# Mutating a nanobody against MoaD

The target was bacterial molybdenum cofactor biosynthesis protein MoaD.

Target sequence: MSVIVRIPTALRKITADQDRVPADGASLSQCIASLETSYPGLKERLCDEAGEIRRFVNVYVNGEDVRFLQGLATPLNDGDEVSIVPAVAGGRTAWP

Starting nanobody, numbered sequentially: EVQLVESGGGLVQAGGSLRLSCVASGITSSLFAMAWYRQPPGNERDWVATILDDATYYADSVKGRFTVSRDNAKNTLYLQMNSLEPEDTATYYCWDLDRDIWGQGTLVTVSS

A model of the two together, with the target as the first chain:
Amino acid sequence: MSVIVRIPTALRKITADQDRVPADGASLSQCIASLETSYPGLKERLCDEAGEIRRFVNVYVNGEDVRFLQGLATPLNDGDEVSIVPAVAGGRTAWP
Amino acid sequence: EVQLVESGGGLVQAGGSLRLSCVASGITSSLFAMAWYRQPPGNERDWVATILDDATYYADSVKGRFTVSRDNAKNTLYLQMNSLEPEDTATYYCWDLDRDIWGQGTLVTVSS
């Protein structure tokens, strides 16, 4: 599956200032592995040492938060848009 | 066991400066994603600043006056507070976003 990934400003040094990059995968986890192959260091910013999406990172597939889908196992289709959105600036998304 | 300890709070006159520190102990990796929050007396905690890797973010009320920084060699997060105002009076907390761990807080009192 070929998808487009929207890269937040905080991570653009890794993607050579690209705000959109292509990736491949049948699932979100495979998509992240494809991103790591293309941009070494990117998976470390998205996932913790256990391989789970970091608490302060939100991931959307076609505008839906993957935490309300299947998480890393969320299936992807050709032309899907994956958005990576860290919880920053005035946000309370990670406040307990 | 990971702990965060804030220090550097105190009493300061309006217009003054303070530098807060947050020292992390018991960690085995860098302080990648860290934030400062503050809780004014009798109010909820408000977001102040966040540092994610090399990027910094600030609440509008502190932009231009506060600077967040990190020294990974010392496992320490800093908040430089300049041009302090009485409304900055609060207990300041550091938060490790990744580990979901809070420090105990350090009190800053700004007198007019």

All structures and binding effects described here were predicted by computation, and none was measured.

## CDR loops around target F56 and V88

Trial 1 made F32H+L97Y. Binder F32, in CDR1, lay against target R45 and F56, and binder L97, in CDR3, also touched F56. Predicted affinity fell, and the starting sequence remained the working design. The variant could not be placed reliably. A more polar histidine may have covered F56 poorly, but the two mutations' effects could not be separated.

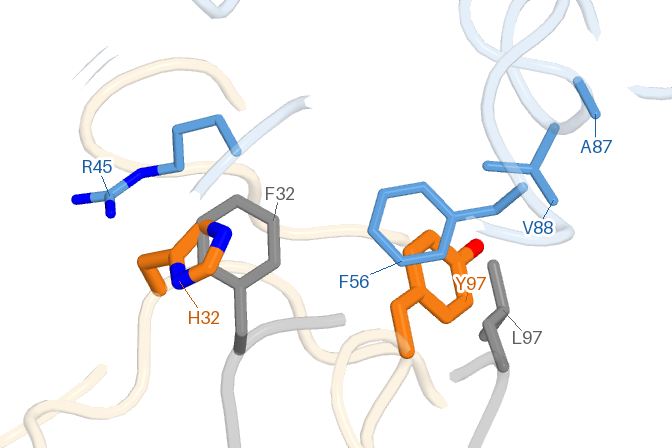
F32H+L97Y near target R45, F56 and V88, with old side chains in gray, new ones in orange and target residues in blue. Throughout, dashed lines are the polar contacts of just the one model drawn; the text goes by what most predictions agree on, which may be fewer bonds.

Trial 2 introduced T28E at a CDR1 position with no consistent target contact. Predicted affinity was essentially unchanged, and the mutation was not kept. The glutamate found no steady partner either, which probably explained the result, although binder L52 gained a contact with target A10.

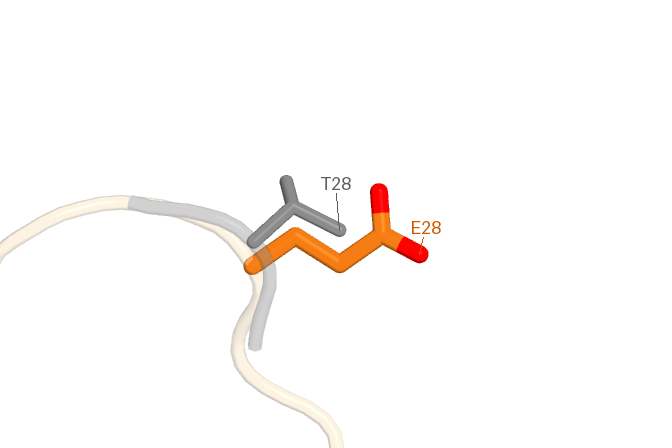
T28E, with no target residue near enough to be drawn.

Trial 3 combined L52M+Y57H in CDR2. Binder L52 rested on target F56, P86 and V88, and binder Y57 on V88. The pair lowered predicted affinity and was dropped. No dependable binding pose emerged. Methionine's flexibility or histidine's polarity may have suited this nonpolar patch less well.

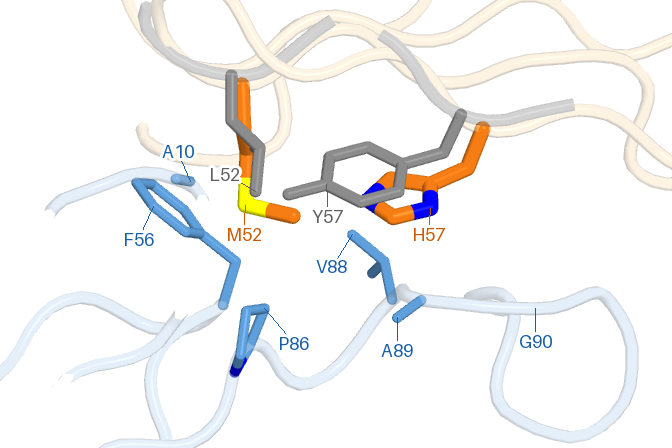
L52M+Y57H beside target F56, P86 and V88.

In trial 4, T50I replaced a CDR2 threonine that only grazed target V88. Predicted affinity was lower, so threonine stayed. The variant's placement was uncertain. Isoleucine is a natural partner for valine, but there may have been too little room for it.

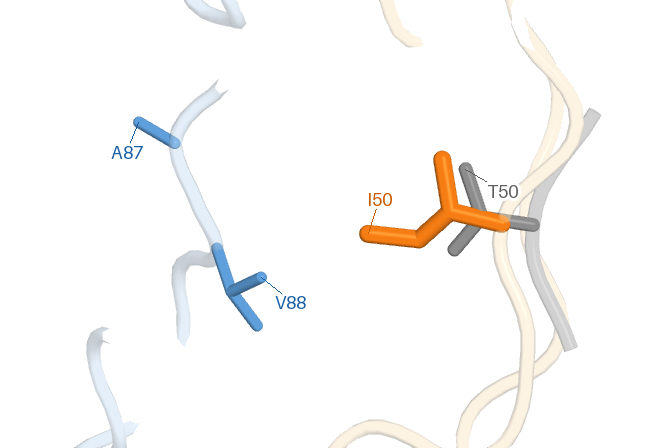
T50I near target A87 and V88.

Trial 5 tested A33L in CDR1, where alanine sat against target F56. Predicted affinity fell, and the mutation was discarded. No clear pose was found. If a methyl group already filled the gap, leucine would have pushed the surfaces apart.

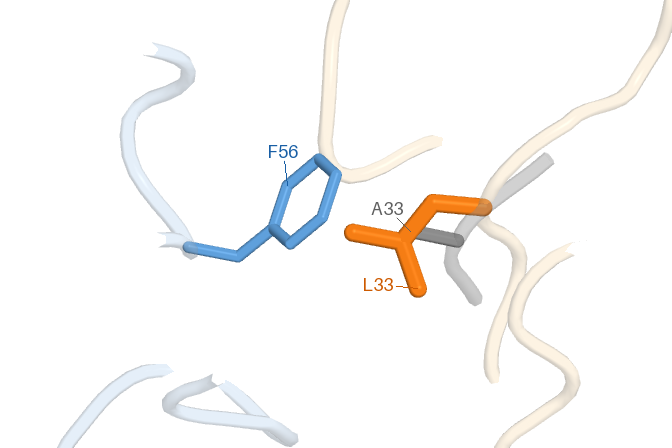
A33L next to target F56.

## CDR3 beside target R55 and F56

Trial 6 made L97R, changing the CDR3 leucine that touched target F56. Predicted affinity came out lower, leaving the working design as it was. The complex could not be modelled with confidence. A positive charge may have been unwelcome so near target R54 and R55.

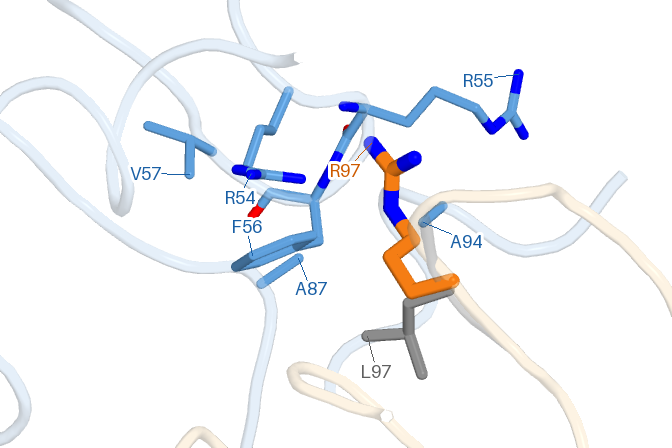
L97R overlaid on the working design's pose, near target R54, R55 and F56.

Trial 7 exchanged the same leucine on target F56 for its isomer, through L97I. This lowered predicted affinity and was not retained. No reliable contacts could be assigned. Isoleucine is similarly hydrophobic but branches closer to the backbone, which suggested that shape mattered here.

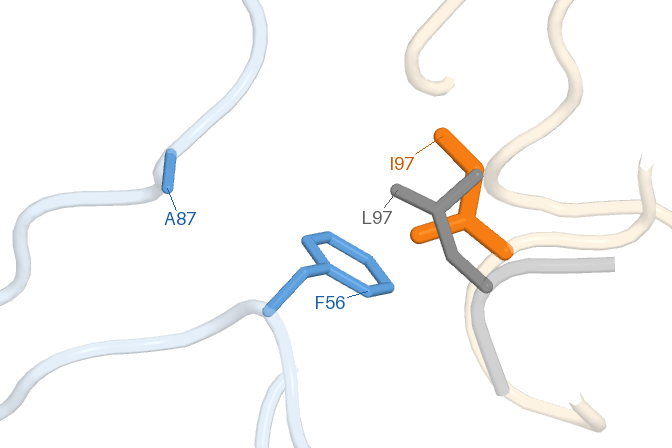
L97I beside target F56 and A87.

Trial 8 introduced D100Q in CDR3, where aspartate lay against target R55 and formed a salt bridge with it. Predicted affinity rose, and the variant became the working design. Glutamine stayed against R55, with a hydrogen bond replacing the salt bridge. The contacts alone did not explain the gain, though a neutral amide may have cost less to pull out of water than a carboxylate.

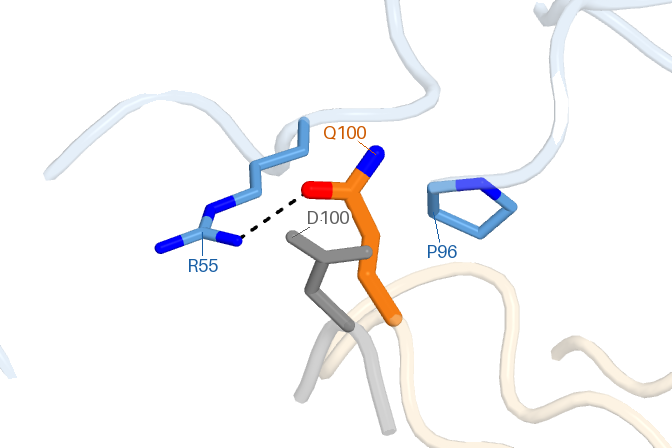
D100Q near target R55 and P96.

Trial 9 repeated L97I, at the contact with target F56, now with binder Q100 in place. Predicted affinity fell sharply, and leucine was kept. The pose was again unresolved, consistent with isoleucine's branching fitting poorly in either background.

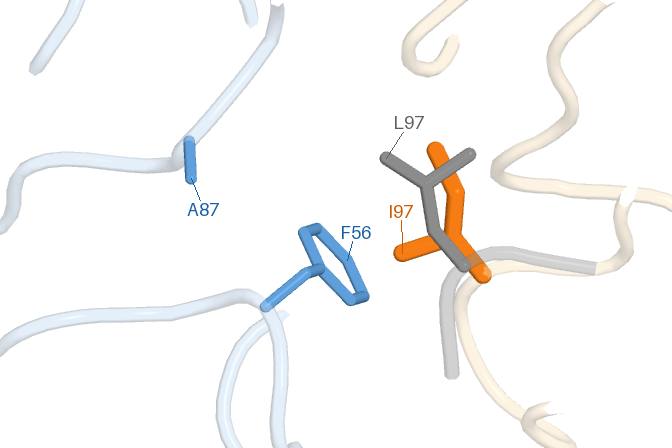
L97I overlaid on the working design's pose, beside target F56 and A87.

## CDR1 and CDR2 along the target's helices and loops

Trial 10 paired S30N+F32Q in CDR1. Binder S30 brushed target E44, while binder F32 lay on target R45 and F56. Predicted affinity was much lower, and both mutations were dropped. The variant had no trustworthy placement. As in trial 1, losing the phenyl ring was a plausible cause, but F32 had not been changed alone.

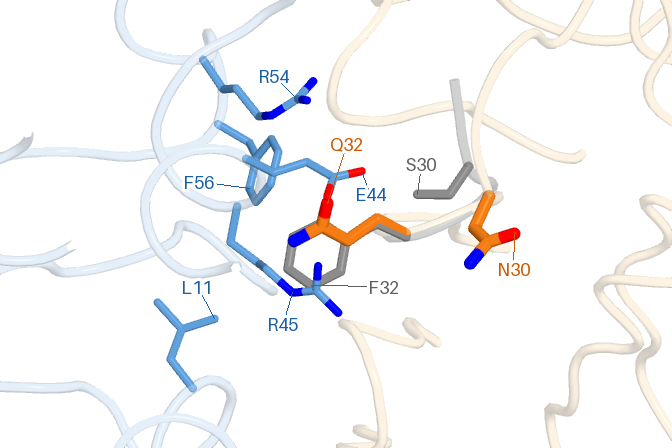
S30N+F32Q overlaid on the working design's pose, near target E44, R45 and F56.

Trial 11 made S29N+Y57S. Binder S29, in CDR1, made marginal contact with target E49, and binder Y57, in CDR2, rested on target V88. Predicted affinity fell, and the pair was set aside.

Binder N29 hydrogen-bonded to target E49, and binder S57 to the backbone of target A94. The nanobody shifted, bringing its Y37 and W95 into contact with target A89, while its W47, T50 and L52 lost contact with target A89, V88 and P86, respectively. The new bonds apparently did not repay the lost packing, though neither mutation could be singled out.

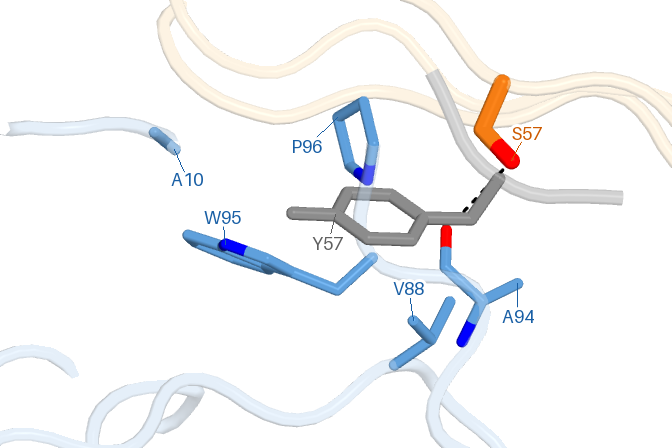
Y57S near target V88, A94 and W95.

Trial 12 tested D53Y in CDR2, replacing an aspartate that formed a salt bridge with target R45. Predicted affinity rose substantially, and D53Y joined D100Q in the working design.

The tyrosine nestled against target A10, L11, R45 and F56 and hydrogen-bonded to the R45 backbone. Its ring probably filled a largely nonpolar recess that the short, charged aspartate could not. Elsewhere, binder T28 and the backbone of binder S29 gained hydrogen bonds to target E49. Binder D54 lost its salt bridge to target K13, and binder T50 and Y57 lost contact with target V88.

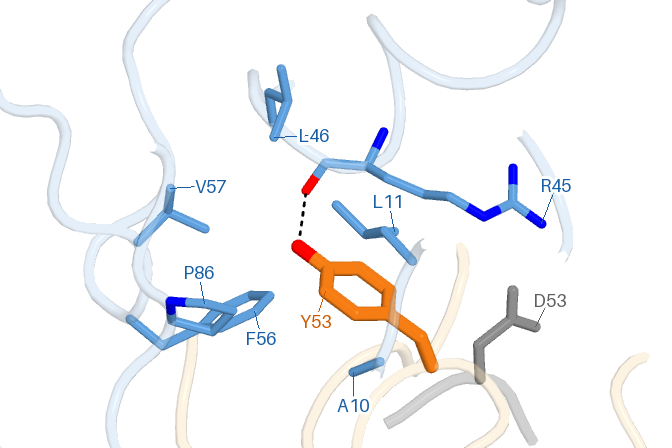
D53Y among target A10, L11, R45 and F56.

## CDR1 at target E49 and CDR3 at target F56

Trial 13 combined T28E+L97Y. In the working design, T28 hydrogen-bonded to target E49, and L97 now only skimmed target F56 and W95. Predicted affinity was higher, and both mutations were carried forward.

Binder Y97 lay against target F56 and V88 and hydrogen-bonded to the backbone of target A89. Binder E28 touched target E49, bringing two negative charges close, and binder S29 lost its contacts there. Chemistry pointed to the tyrosine as the likelier contributor, but no variant isolated it. L97Y had accompanied a fall in trial 1, so its partner mutation or the surrounding sequence seemed to matter.

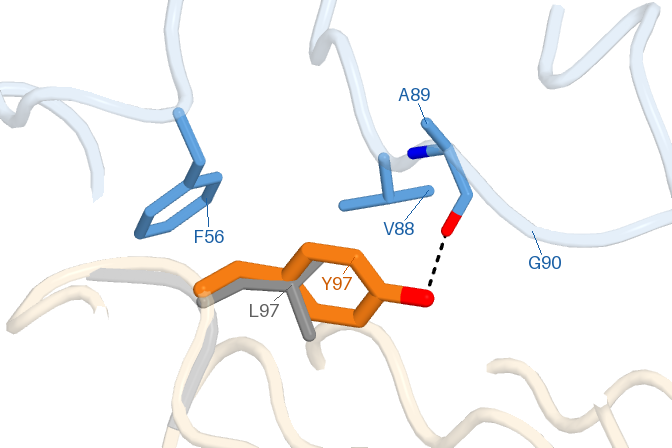
L97Y beside target F56, V88 and A89.

## CDR2 and the recess by target A10 and L11

Trial 14 made Y58S at a CDR2 position without a lasting target contact. Predicted affinity held about level, and the working design kept tyrosine. Serine did not engage the target either, suggesting that this side chain lay outside the interface.

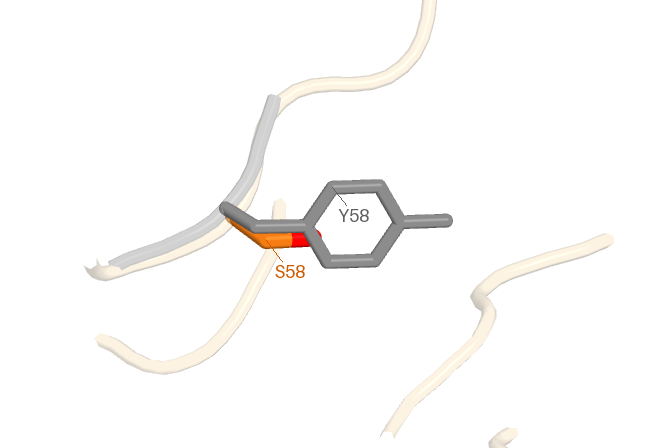
Y58S, with no target residue within drawing distance.

Trial 15 introduced Y53K, replacing the tyrosine that touched target A10, L11, R45 and F56 and bonded to the R45 backbone. Predicted affinity fell steeply, and the mutation was rejected. No convincing pose was obtained. Lysine presumably gave up the ring's packing while putting a positive charge near target R45.

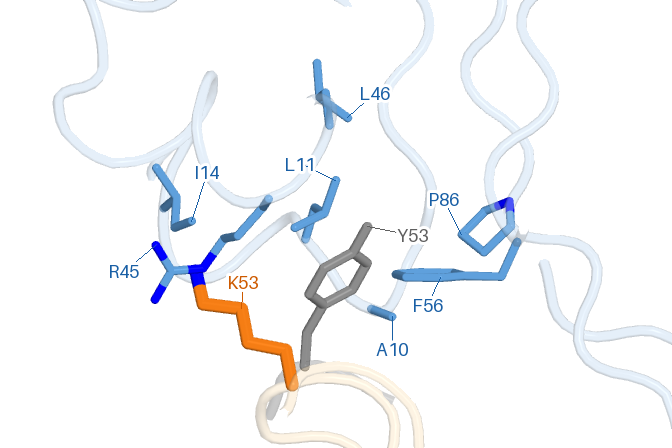
Y53K overlaid on the working design's pose, among target A10, L11, R45 and F56.

Trial 16 tested Y53Q, changing the same tyrosine between target A10, L11, R45 and F56. Predicted affinity was far lower, so tyrosine remained.

Glutamine kept those neighbours and the backbone bond, and added a contact with target P86 and a further hydrogen bond to target R45. The pose shifted, however, and binder L52 came away from target A10 and V88. Binder D54 gained a backbone hydrogen bond to target A10 and a salt bridge to target R45, but binder R70 brought a like charge close to that arginine. The added polar contacts seemed a poor substitute for a broad aromatic surface.

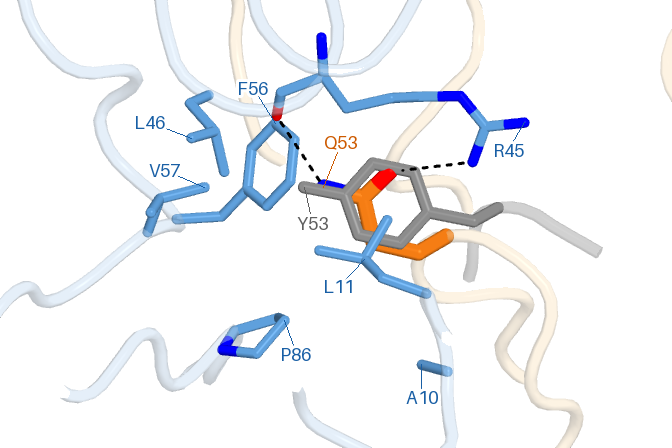
Y53Q among target A10, L11, R45, F56 and P86.

## The whole interface

The best design came from trial 13 and carried T28E+D53Y+L97Y+D100Q. Its predicted affinity was far higher than that of the starting nanobody, and its interface was modelled with confidence.

Final sequence: EVQLVESGGGLVQAGGSLRLSCVASGIESSLFAMAWYRQPPGNERDWVATILYDATYYADSVKGRFTVSRDNAKNTLYLQMNSLEPEDTATYYCWDYDRQIWGQGTLVTVSS

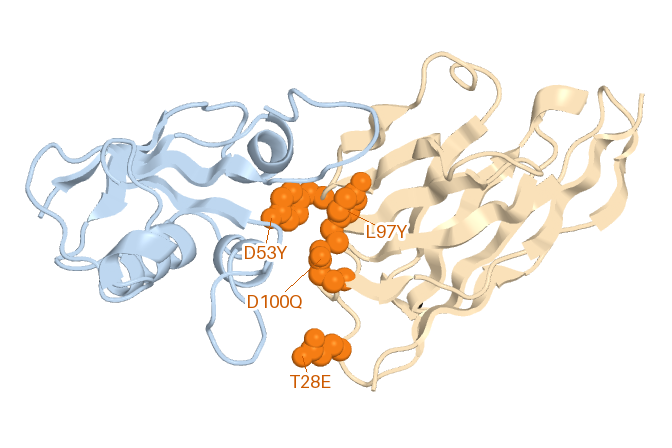
The final complex, with the target in pale blue, the binder in pale orange and the side chains that differ from the start as orange spheres.

The predictions favored a binder that surrounded target F56 with well-fitted nonpolar and aromatic side chains. The clearest preference was for tyrosine at binder position 53, where it combined packing with a hydrogen bond to the target backbone. Binder F32, A33, L52 and Y97 also gathered around F56. Position 33 appeared to need a small side chain, while the support for F32, L52 and Y97 came only from paired mutations.

At the target's arginines, neutral glutamine was favored over aspartate at binder position 100, against R55. Binder D98, which was never varied, kept its salt bridge to target R54. Binder E28 was carried along without evidence of a benefit of its own.

The predictions disfavored extra bulk at binder positions 33 and 50, isoleucine or arginine at 97, and aspartate, lysine or glutamine at 53. They also argued against giving up close nonpolar packing for additional hydrogen bonds.